User: The target is a MoaD/ThiS family protein from a Nitrososphaeria archaeon.

Target sequence: MVKVTVKAFATIREAIGEFGKISLEFPEQVTVKNLIEVLSKNFGEKFNSEVLDDNGLPKKTIKIFVNGRDIEFLDGLSTNLKDGDEVSLIPPIAGG

Starting binder sequence: QQKRKKKFKKFFKKLKFLLKKLEKKVEKFKEKTKNKEEIRLLEEILENHADLIEFAKENPNEDIFEFIIEKFEEALQ

Backbone model:
Amino acid sequence: MVKVTVKAFATIREAIGEFGKISLEFPEQVTVKNLIEVLSKNFGEKFNSEVLDDNGLPKKTIKIFVNGRDIEFLDGLSTNLKDGDEVSLIPPIAGG
Amino acid sequence: QQKRKKKFKKFFKKLKFLLKKLEKKVEKFKEKTKNKEEIRLLEEILENHADLIEFAKENPNEDIFEFIIEKFEEALQ
Repeated sequence: MVKVTVKAFATIREAIGEFGKISLEFPEQVTVKNLIEVLSKNFGEKFNSEVLDDNGLPKKTIKIFVNGRDIEFLDGLSTNLKDGDEVSLIPPIAGG
Repeated sequence: QQKRKKKFKKFFKKLKFLLKKLEKKVEKFKEKTKNKEEIRLLEEILENHADLIEFAKENPNEDIFEFIIEKFEEALQ
């Protein structure tokens, strides 16, 4: 069993609710891509419009960290998640 | 932990400085408007950037600091 905590910021936090922090459990090993797919199914269009592009992949403007490491320095969306991992989703944060 | 926090003390000082600078910019914009929604959006900008500082405290590393500094600089343009 793999338990993953998701921390969402700004507009993604609004899409997820629960103050932007939720825990998900998976019976087997899961990737970041799998996690995003589950979040998409659970939260629907509000999540999709903030996070996903037209191809159903995370927008390039969304930063994804696993335990504080940008997935670009790991295996990207194919990064394997371990029990206790924290995944942070950070959208563009507008300034003026 | 304590050793890494001390290693990054200079970065946290910079982030606090940038937050104060952003606070001043937001206050100037709030003085120009009486629209409550615009005021709320300006306050949200501050809250979101403060949340990034907390993220850096939980995950102190160079990549996080560079990412967050970039977000502050974008907001201050």

All structures and binding outcomes here are computed predictions, not measurements.

The first step is D51E+D63M in the binder. D51 lies against target F9 and forms a salt bridge with target R13, while D63 grazes target F73. Is the pair tolerated without loss of affinity?

Reply: No, predicted affinity falls. E51 keeps both partners and M63 settles against target D70 and F73, so the contacts do not explain the loss. The starting design remains the running best.

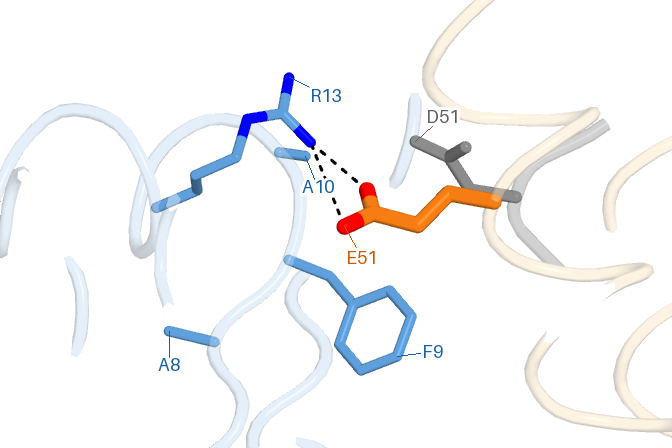
D51E near target F9 and R13, with the old side chain gray, the new one orange and target residues blue. In every panel, a dashed line is a polar contact in that particular model; a bond that most other predictions lack is treated as absent in the text.

User: Binder F55, in helix 2, covers target F9, F65, S88 and I90. Explain what F55M+D63A does to binding.

Reply: It severely impairs predicted binding, leaving no reliable pose. Flexible methionine may replace the flat ring poorly, but D63A could also be responsible.

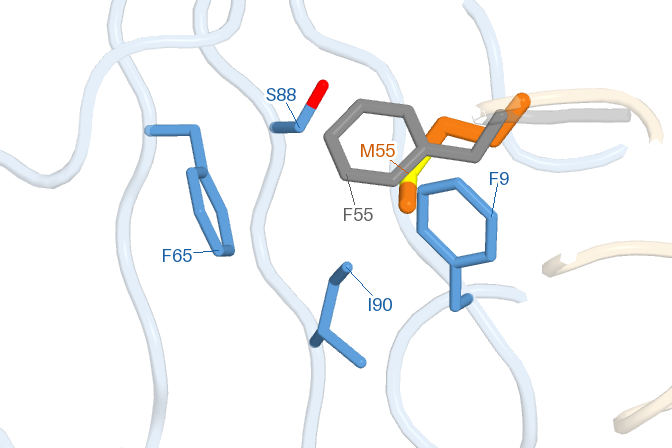
F55M overlaid on the earlier pose, with target F9, F65, S88 and I90.

User: In helix 2, E44 sits near the like-charged target E14, and N48 touches target A10 and I93. How does E44R+N48Y alter the interaction?

Reply: The modelled interaction is enhanced, making this the running best. Y48 rests on target I90 and I93 and hydrogen-bonds to the P91 backbone, while R44 has no stable partner. Relieved repulsion and better hydrophobic coverage may both contribute.

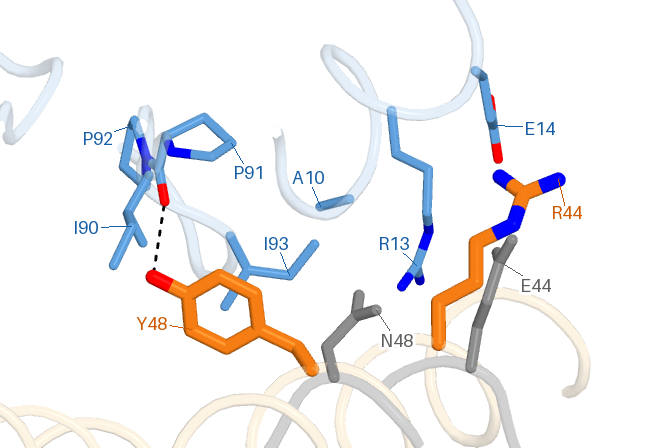
N48Y and E44R with target A10, E14, I90, P91 and I93.

User: In helix 3, F67 contacts target K63, F65 and I90, while K71 has no lasting contact. Gain, loss or no change from F67T+K71N?

Reply: A large predicted loss, with no dependable pose. Threonine is probably too small for that hydrophobic patch, though K71N may share the blame.

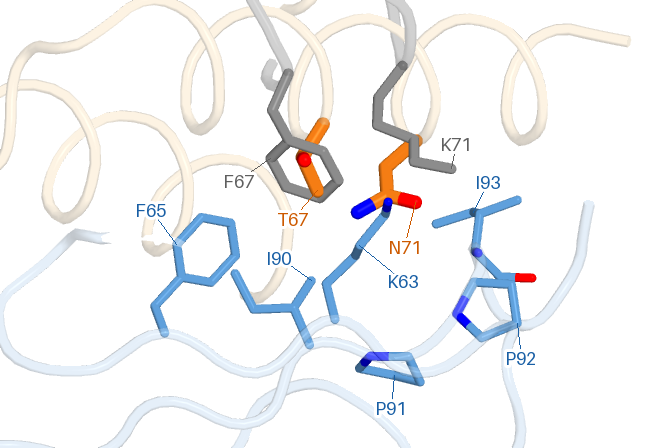
F67T and K71N with target K63, F65, I90 and P92.

User: Both F55 and F67 touch target F65 and I90. Is the F55H+F67T variant a weaker or stronger partner?

Reply: Weaker, the model suggests. H55 contacts target K7 and F9 and hydrogen-bonds to S88, while T67 retains target K63 and F65. Neither reaches I90, which may be the cost.

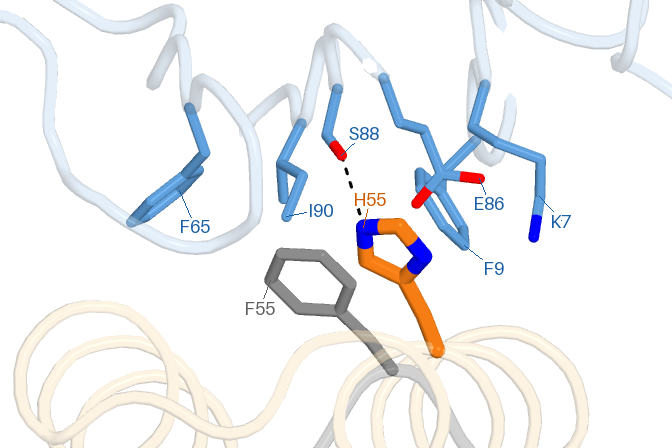
F55H with target K7, F9, F65, S88 and I90.

User: Binder L52 rests on target I90, loop residue N59 on target G68, and F67 on its hydrophobic patch. Is L52V+N59H+F67Y tolerated?

Reply: No, predicted affinity drops sharply and the pose becomes uncertain. A shorter residue at 52 or a hydroxyl at 67 could disturb packing, but the three effects cannot be separated.

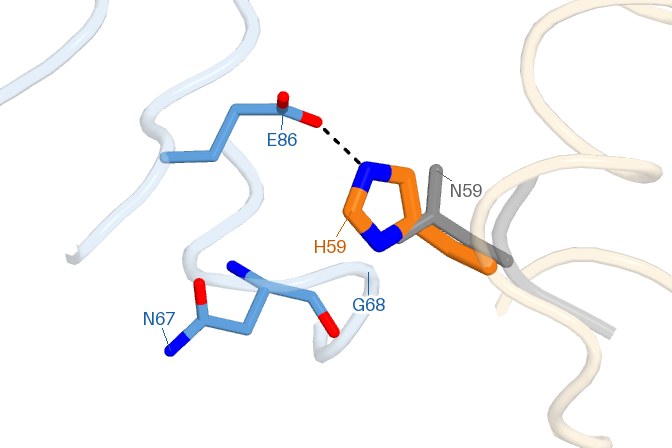
N59H with target N67, G68 and E86.

User: Loop residue N61 hydrogen-bonds to the target G68 backbone, and I64, in helix 3, touches target F65 and G68. What does N61L+I64L+F67D do, given that it also replaces the ring at 67?

Reply: It badly impairs modelled binding, and no convincing pose emerges. Leucine cannot make a side-chain hydrogen bond, and aspartate brings charge to a hydrophobic surface; either could hurt.

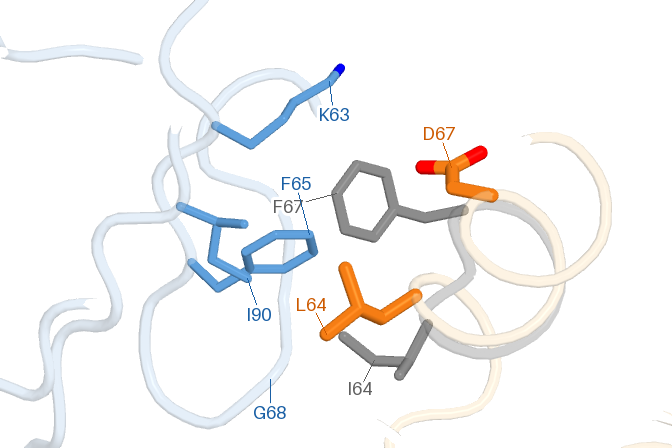
I64L and F67D overlaid on the earlier pose, with target K63, F65, G68 and I90.

User: Y48 and L52 both lean on target I90, and Y48 also binds the target P91 backbone. State how Y48I+L52F alters the interaction.

Reply: The predicted interaction is greatly diminished, with no trustworthy pose. Isoleucine lacks tyrosine's reach and hydroxyl, and F52 may crowd the interface.

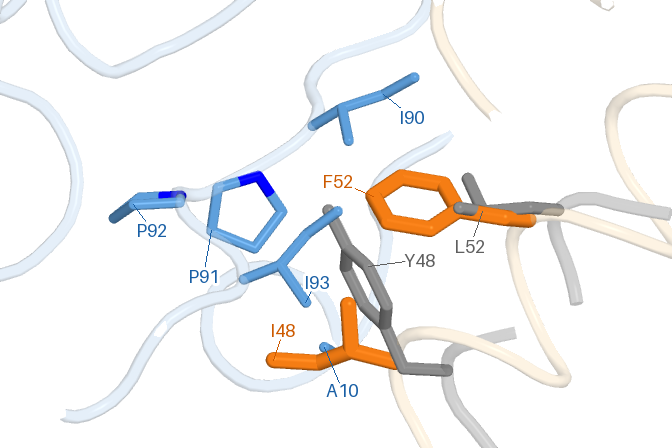
Y48I and L52F with target I90, P91 and I93.

User: E47, in helix 2, forms a salt bridge with target R13, and I64 touches target F65 and G68. Gain, loss or no change from E47F+I64L?

Reply: A large computed loss. F47 lies against R13 without neutralizing it, and L64 keeps F65 but leaves G68. Both lost contacts are plausible causes.

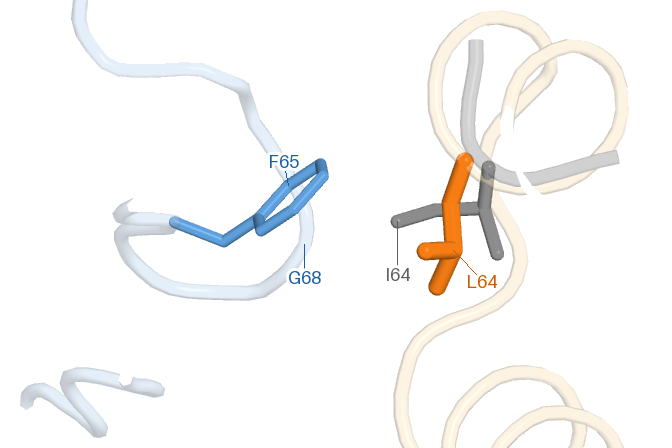
I64L with target F65 and G68.

User: F11, in helix 1, and I68, in helix 3, make no steady target contact, whereas F55 covers the target's strands. Is F11L+F55H+I68V a weaker or stronger partner?

Reply: Stronger, by prediction, and it becomes the running best. H55 again contacts target K7 and F9 and hydrogen-bonds to S88, while binder N59 gains a hydrogen bond to target E86. L11 and V68 stay off the interface but might adjust helix packing. No substitution earns sole credit, though the earlier F55H+F67T loss now points toward F67T.

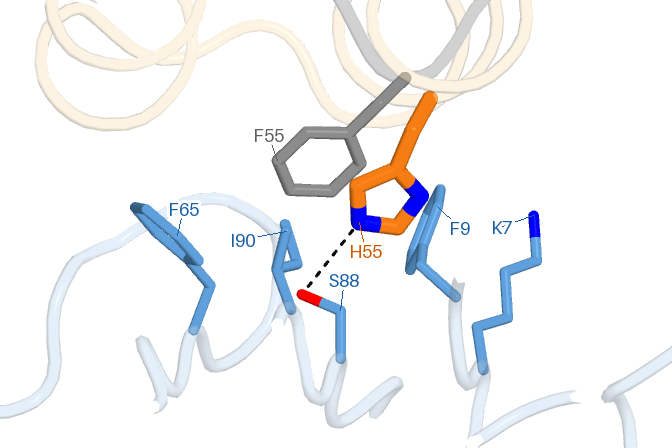
F55H with target K7, F9, F65, S88 and I90.

User: L52 now touches target F9 and I90, and N61 touches target G68 and R69. Is L52I+N61Y tolerated?

Reply: No, much of the predicted affinity is lost. I52 keeps only F9, Y61 lies on target N67 and G68, and the pose shifts, breaking the backbone hydrogen bond between binder I64 and G68. The bulky tyrosine may displace the loop, or isoleucine may fit poorly.

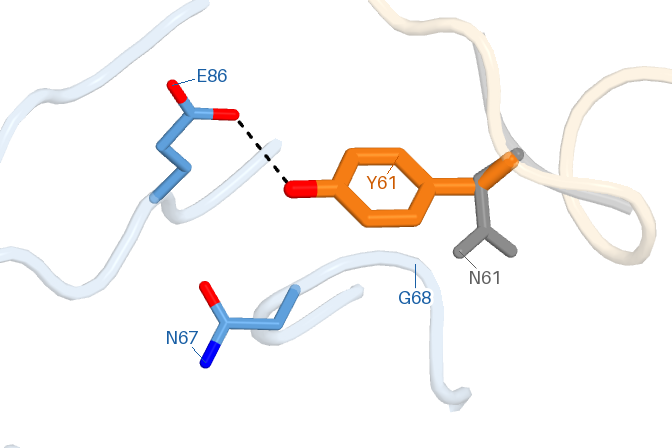
N61Y with target N67, G68 and E86, the old binder overlaid on the new pose.

User: D51 pairs with target R13. D63, in helix 3, now contacts target R69, D70 and F73 and hydrogen-bonds to the D70 backbone. Explain what D51H+D63Q does to binding.

Reply: It strongly impairs predicted binding, leaving the pose unresolved. Both substitutions remove a negative charge beside a target arginine, a likely reason.

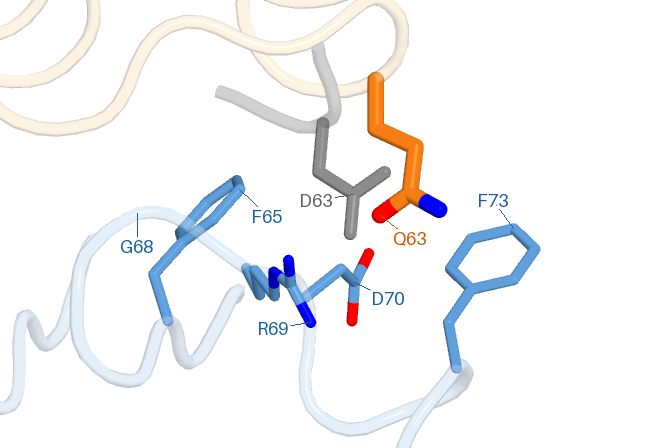
D63Q with target R69, D70 and F73.

User: In helix 2, L41 has no regular contact and I45 brushes target I93, while loop residue N61 meets target G68 and R69. How does L41R+I45E+N61S alter the interaction?

Reply: It is greatly diminished in the model. R41 finds no partner, E45 still brushes I93, and S61 hydrogen-bonds to the G68 backbone. Binder L52 loses target F9, and H55 loses contacts with target K7 and S88, suggesting that helix 2 sits less snugly.

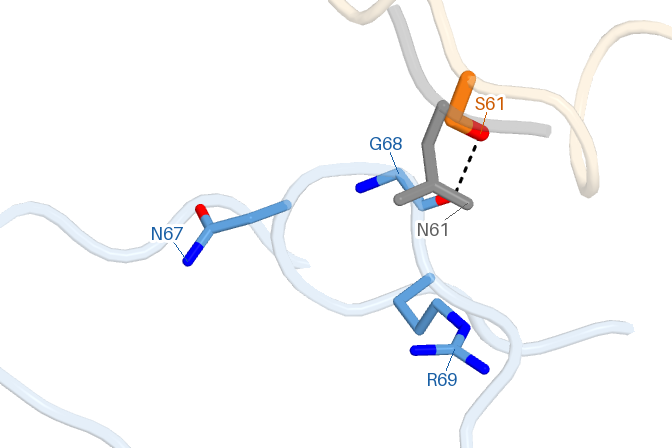
N61S with target N67, G68 and R69.

User: I45 skims target I93, and H55 contacts target K7, F9 and S88. Gain, loss or no change from I45A+H55Y?

Reply: A predicted loss. A45 grazes target A94. Y55 keeps F9 and the S88 hydrogen bond and reaches target I90, but leaves K7, and binder N59 loses its bond to target E86. With gains offsetting losses, the contacts give no clear explanation.

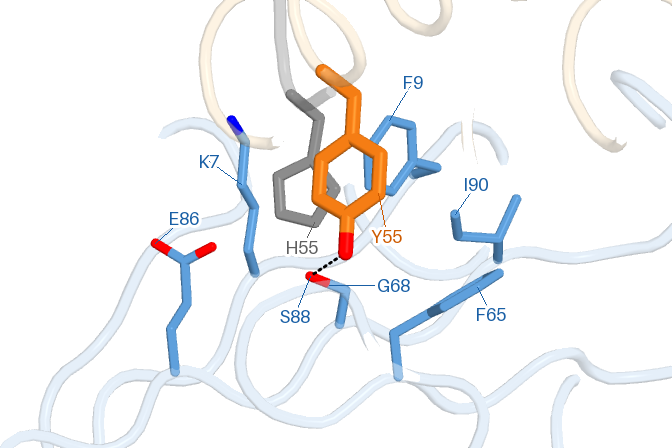
H55Y with target K7, F9, E86, S88 and I90.

User: E58, in helix 2, forms a salt bridge with target K7, and F67 covers target K63, F65 and I90. Is E58Q+F67L a weaker or stronger partner?

Reply: Apparently neither in the predictions, so the running best stays. Q58 loses the bridge, which seems dispensable. L67 keeps all three contacts, suggesting that hydrophobic bulk matters here more than aromaticity.

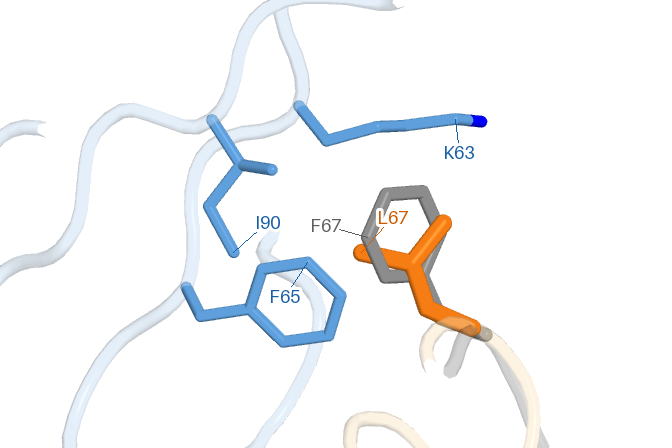
F67L with target K63, F65 and I90.

User: N61 and D63 together contact the target's G68 to D70 loop. Is N61Y+D63G tolerated?

Reply: No, predicted affinity falls steeply. Y61 hydrogen-bonds to target E86, but G63 only grazes target F65 and G68. The pose shifts, separating binder E47 from target R13 and Y48 from target A10 and I90. Losing the grip on that loop probably unsettles the whole interface.

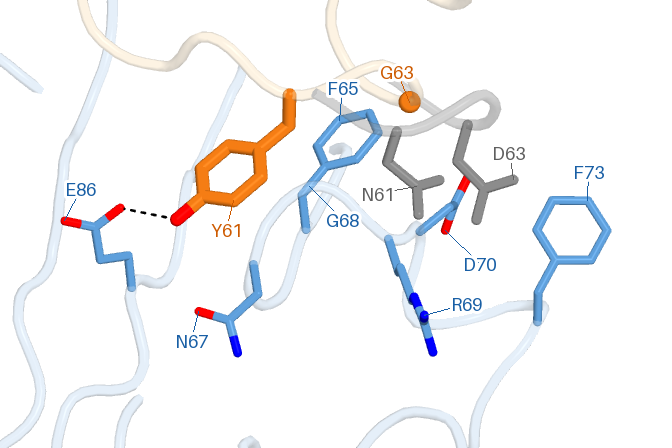
D63G and N61Y with target G68, R69, D70, F73 and E86.

User: I45 lightly touches target I93, and E74, in helix 3, has no steady contact. What does I45E+E74I do to binding?

Reply: It enhances predicted binding and becomes the running best. E45 just brushes target A94, and I74 stays off the target. However, binder R44 gains a salt bridge to target E14 and a hydrogen bond to the A94 backbone, and Y48 closes against target P91. The benefit seems indirect and cannot be assigned to either substitution.

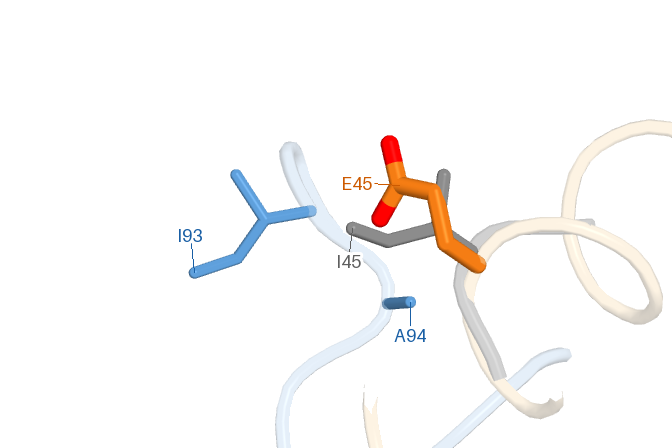
I45E with target I93 and A94.

User: K5, in helix 1, is off the interface, and N59 touches target N67. K71 now rests on target P92 and hydrogen-bonds to its backbone. State how K5R+N59T+K71N alters the interaction.

Reply: The computed interaction is diminished. R5 makes no contact and T59 keeps N67, but N71 loses P92, probably because it is too short. Binder R44 and Y48 also lose their hold on target A94.

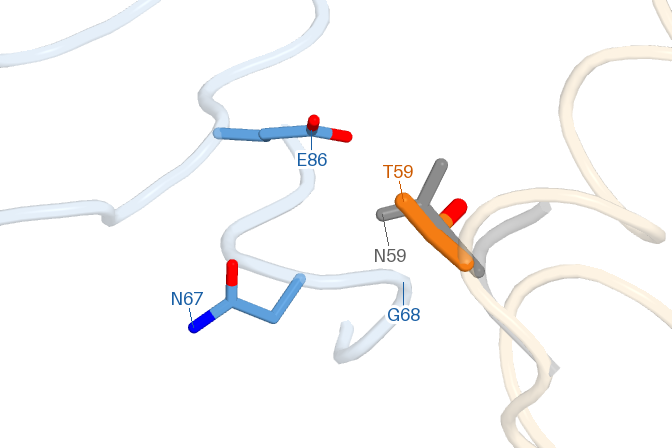
N59T with target N67, G68 and E86.

User: H49, in helix 2, currently has no stable contact, while F67 covers target K63, F65 and I90. Gain, loss or no change from H49F+F67T?

Reply: A large predicted loss. F49 reaches target I93, but T67 keeps only F65, and binder R44 loses its bond to target A94. Every variant carrying F67T fares worse, consistent with threonine underfilling this site.

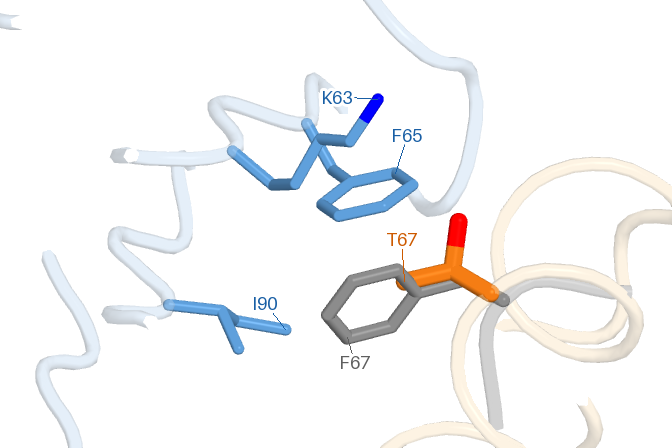
F67T with target K63, F65 and I90.

User: Which design is best overall, and what does this target want?

Reply: The best carries F11L+E44R+I45E+N48Y+F55H+I68V+E74I. It is predicted to bind far better than the start, with a confidently modelled interface.

Final sequence: QQKRKKKFKKLFKKLKFLLKKLEKKVEKFKEKTKNKEEIRLLERELEYHADLIEHAKENPNEDIFEFVIEKFEIALQ

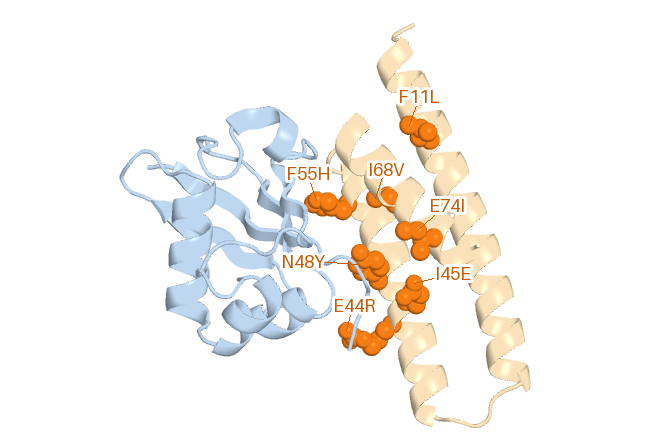
The final complex, with the target pale blue, the binder pale orange and side chains that differ from the start as orange spheres.

The predictions favor hydrophobic coverage of target F9, F65 and I90 by binder L52, I64 and a sizeable nonpolar residue at 67, either phenylalanine or leucine. They also favor rings that can hydrogen-bond: Y48 to the target P91 backbone and H55 to target S88.

Around that core, they favor acidic E47 and D51 facing target R13, D63 facing target R69, and basic R44 facing target E14. Binder N61 fits against the target's G68 loop, and the long K71 reaches target P92.

They disfavor small or charged residues at 67, reshaping L52 or I64, replacing N61, and removing the acids beside the target's arginines. Because substitutions come in groups, these preferences remain inferences about individual positions.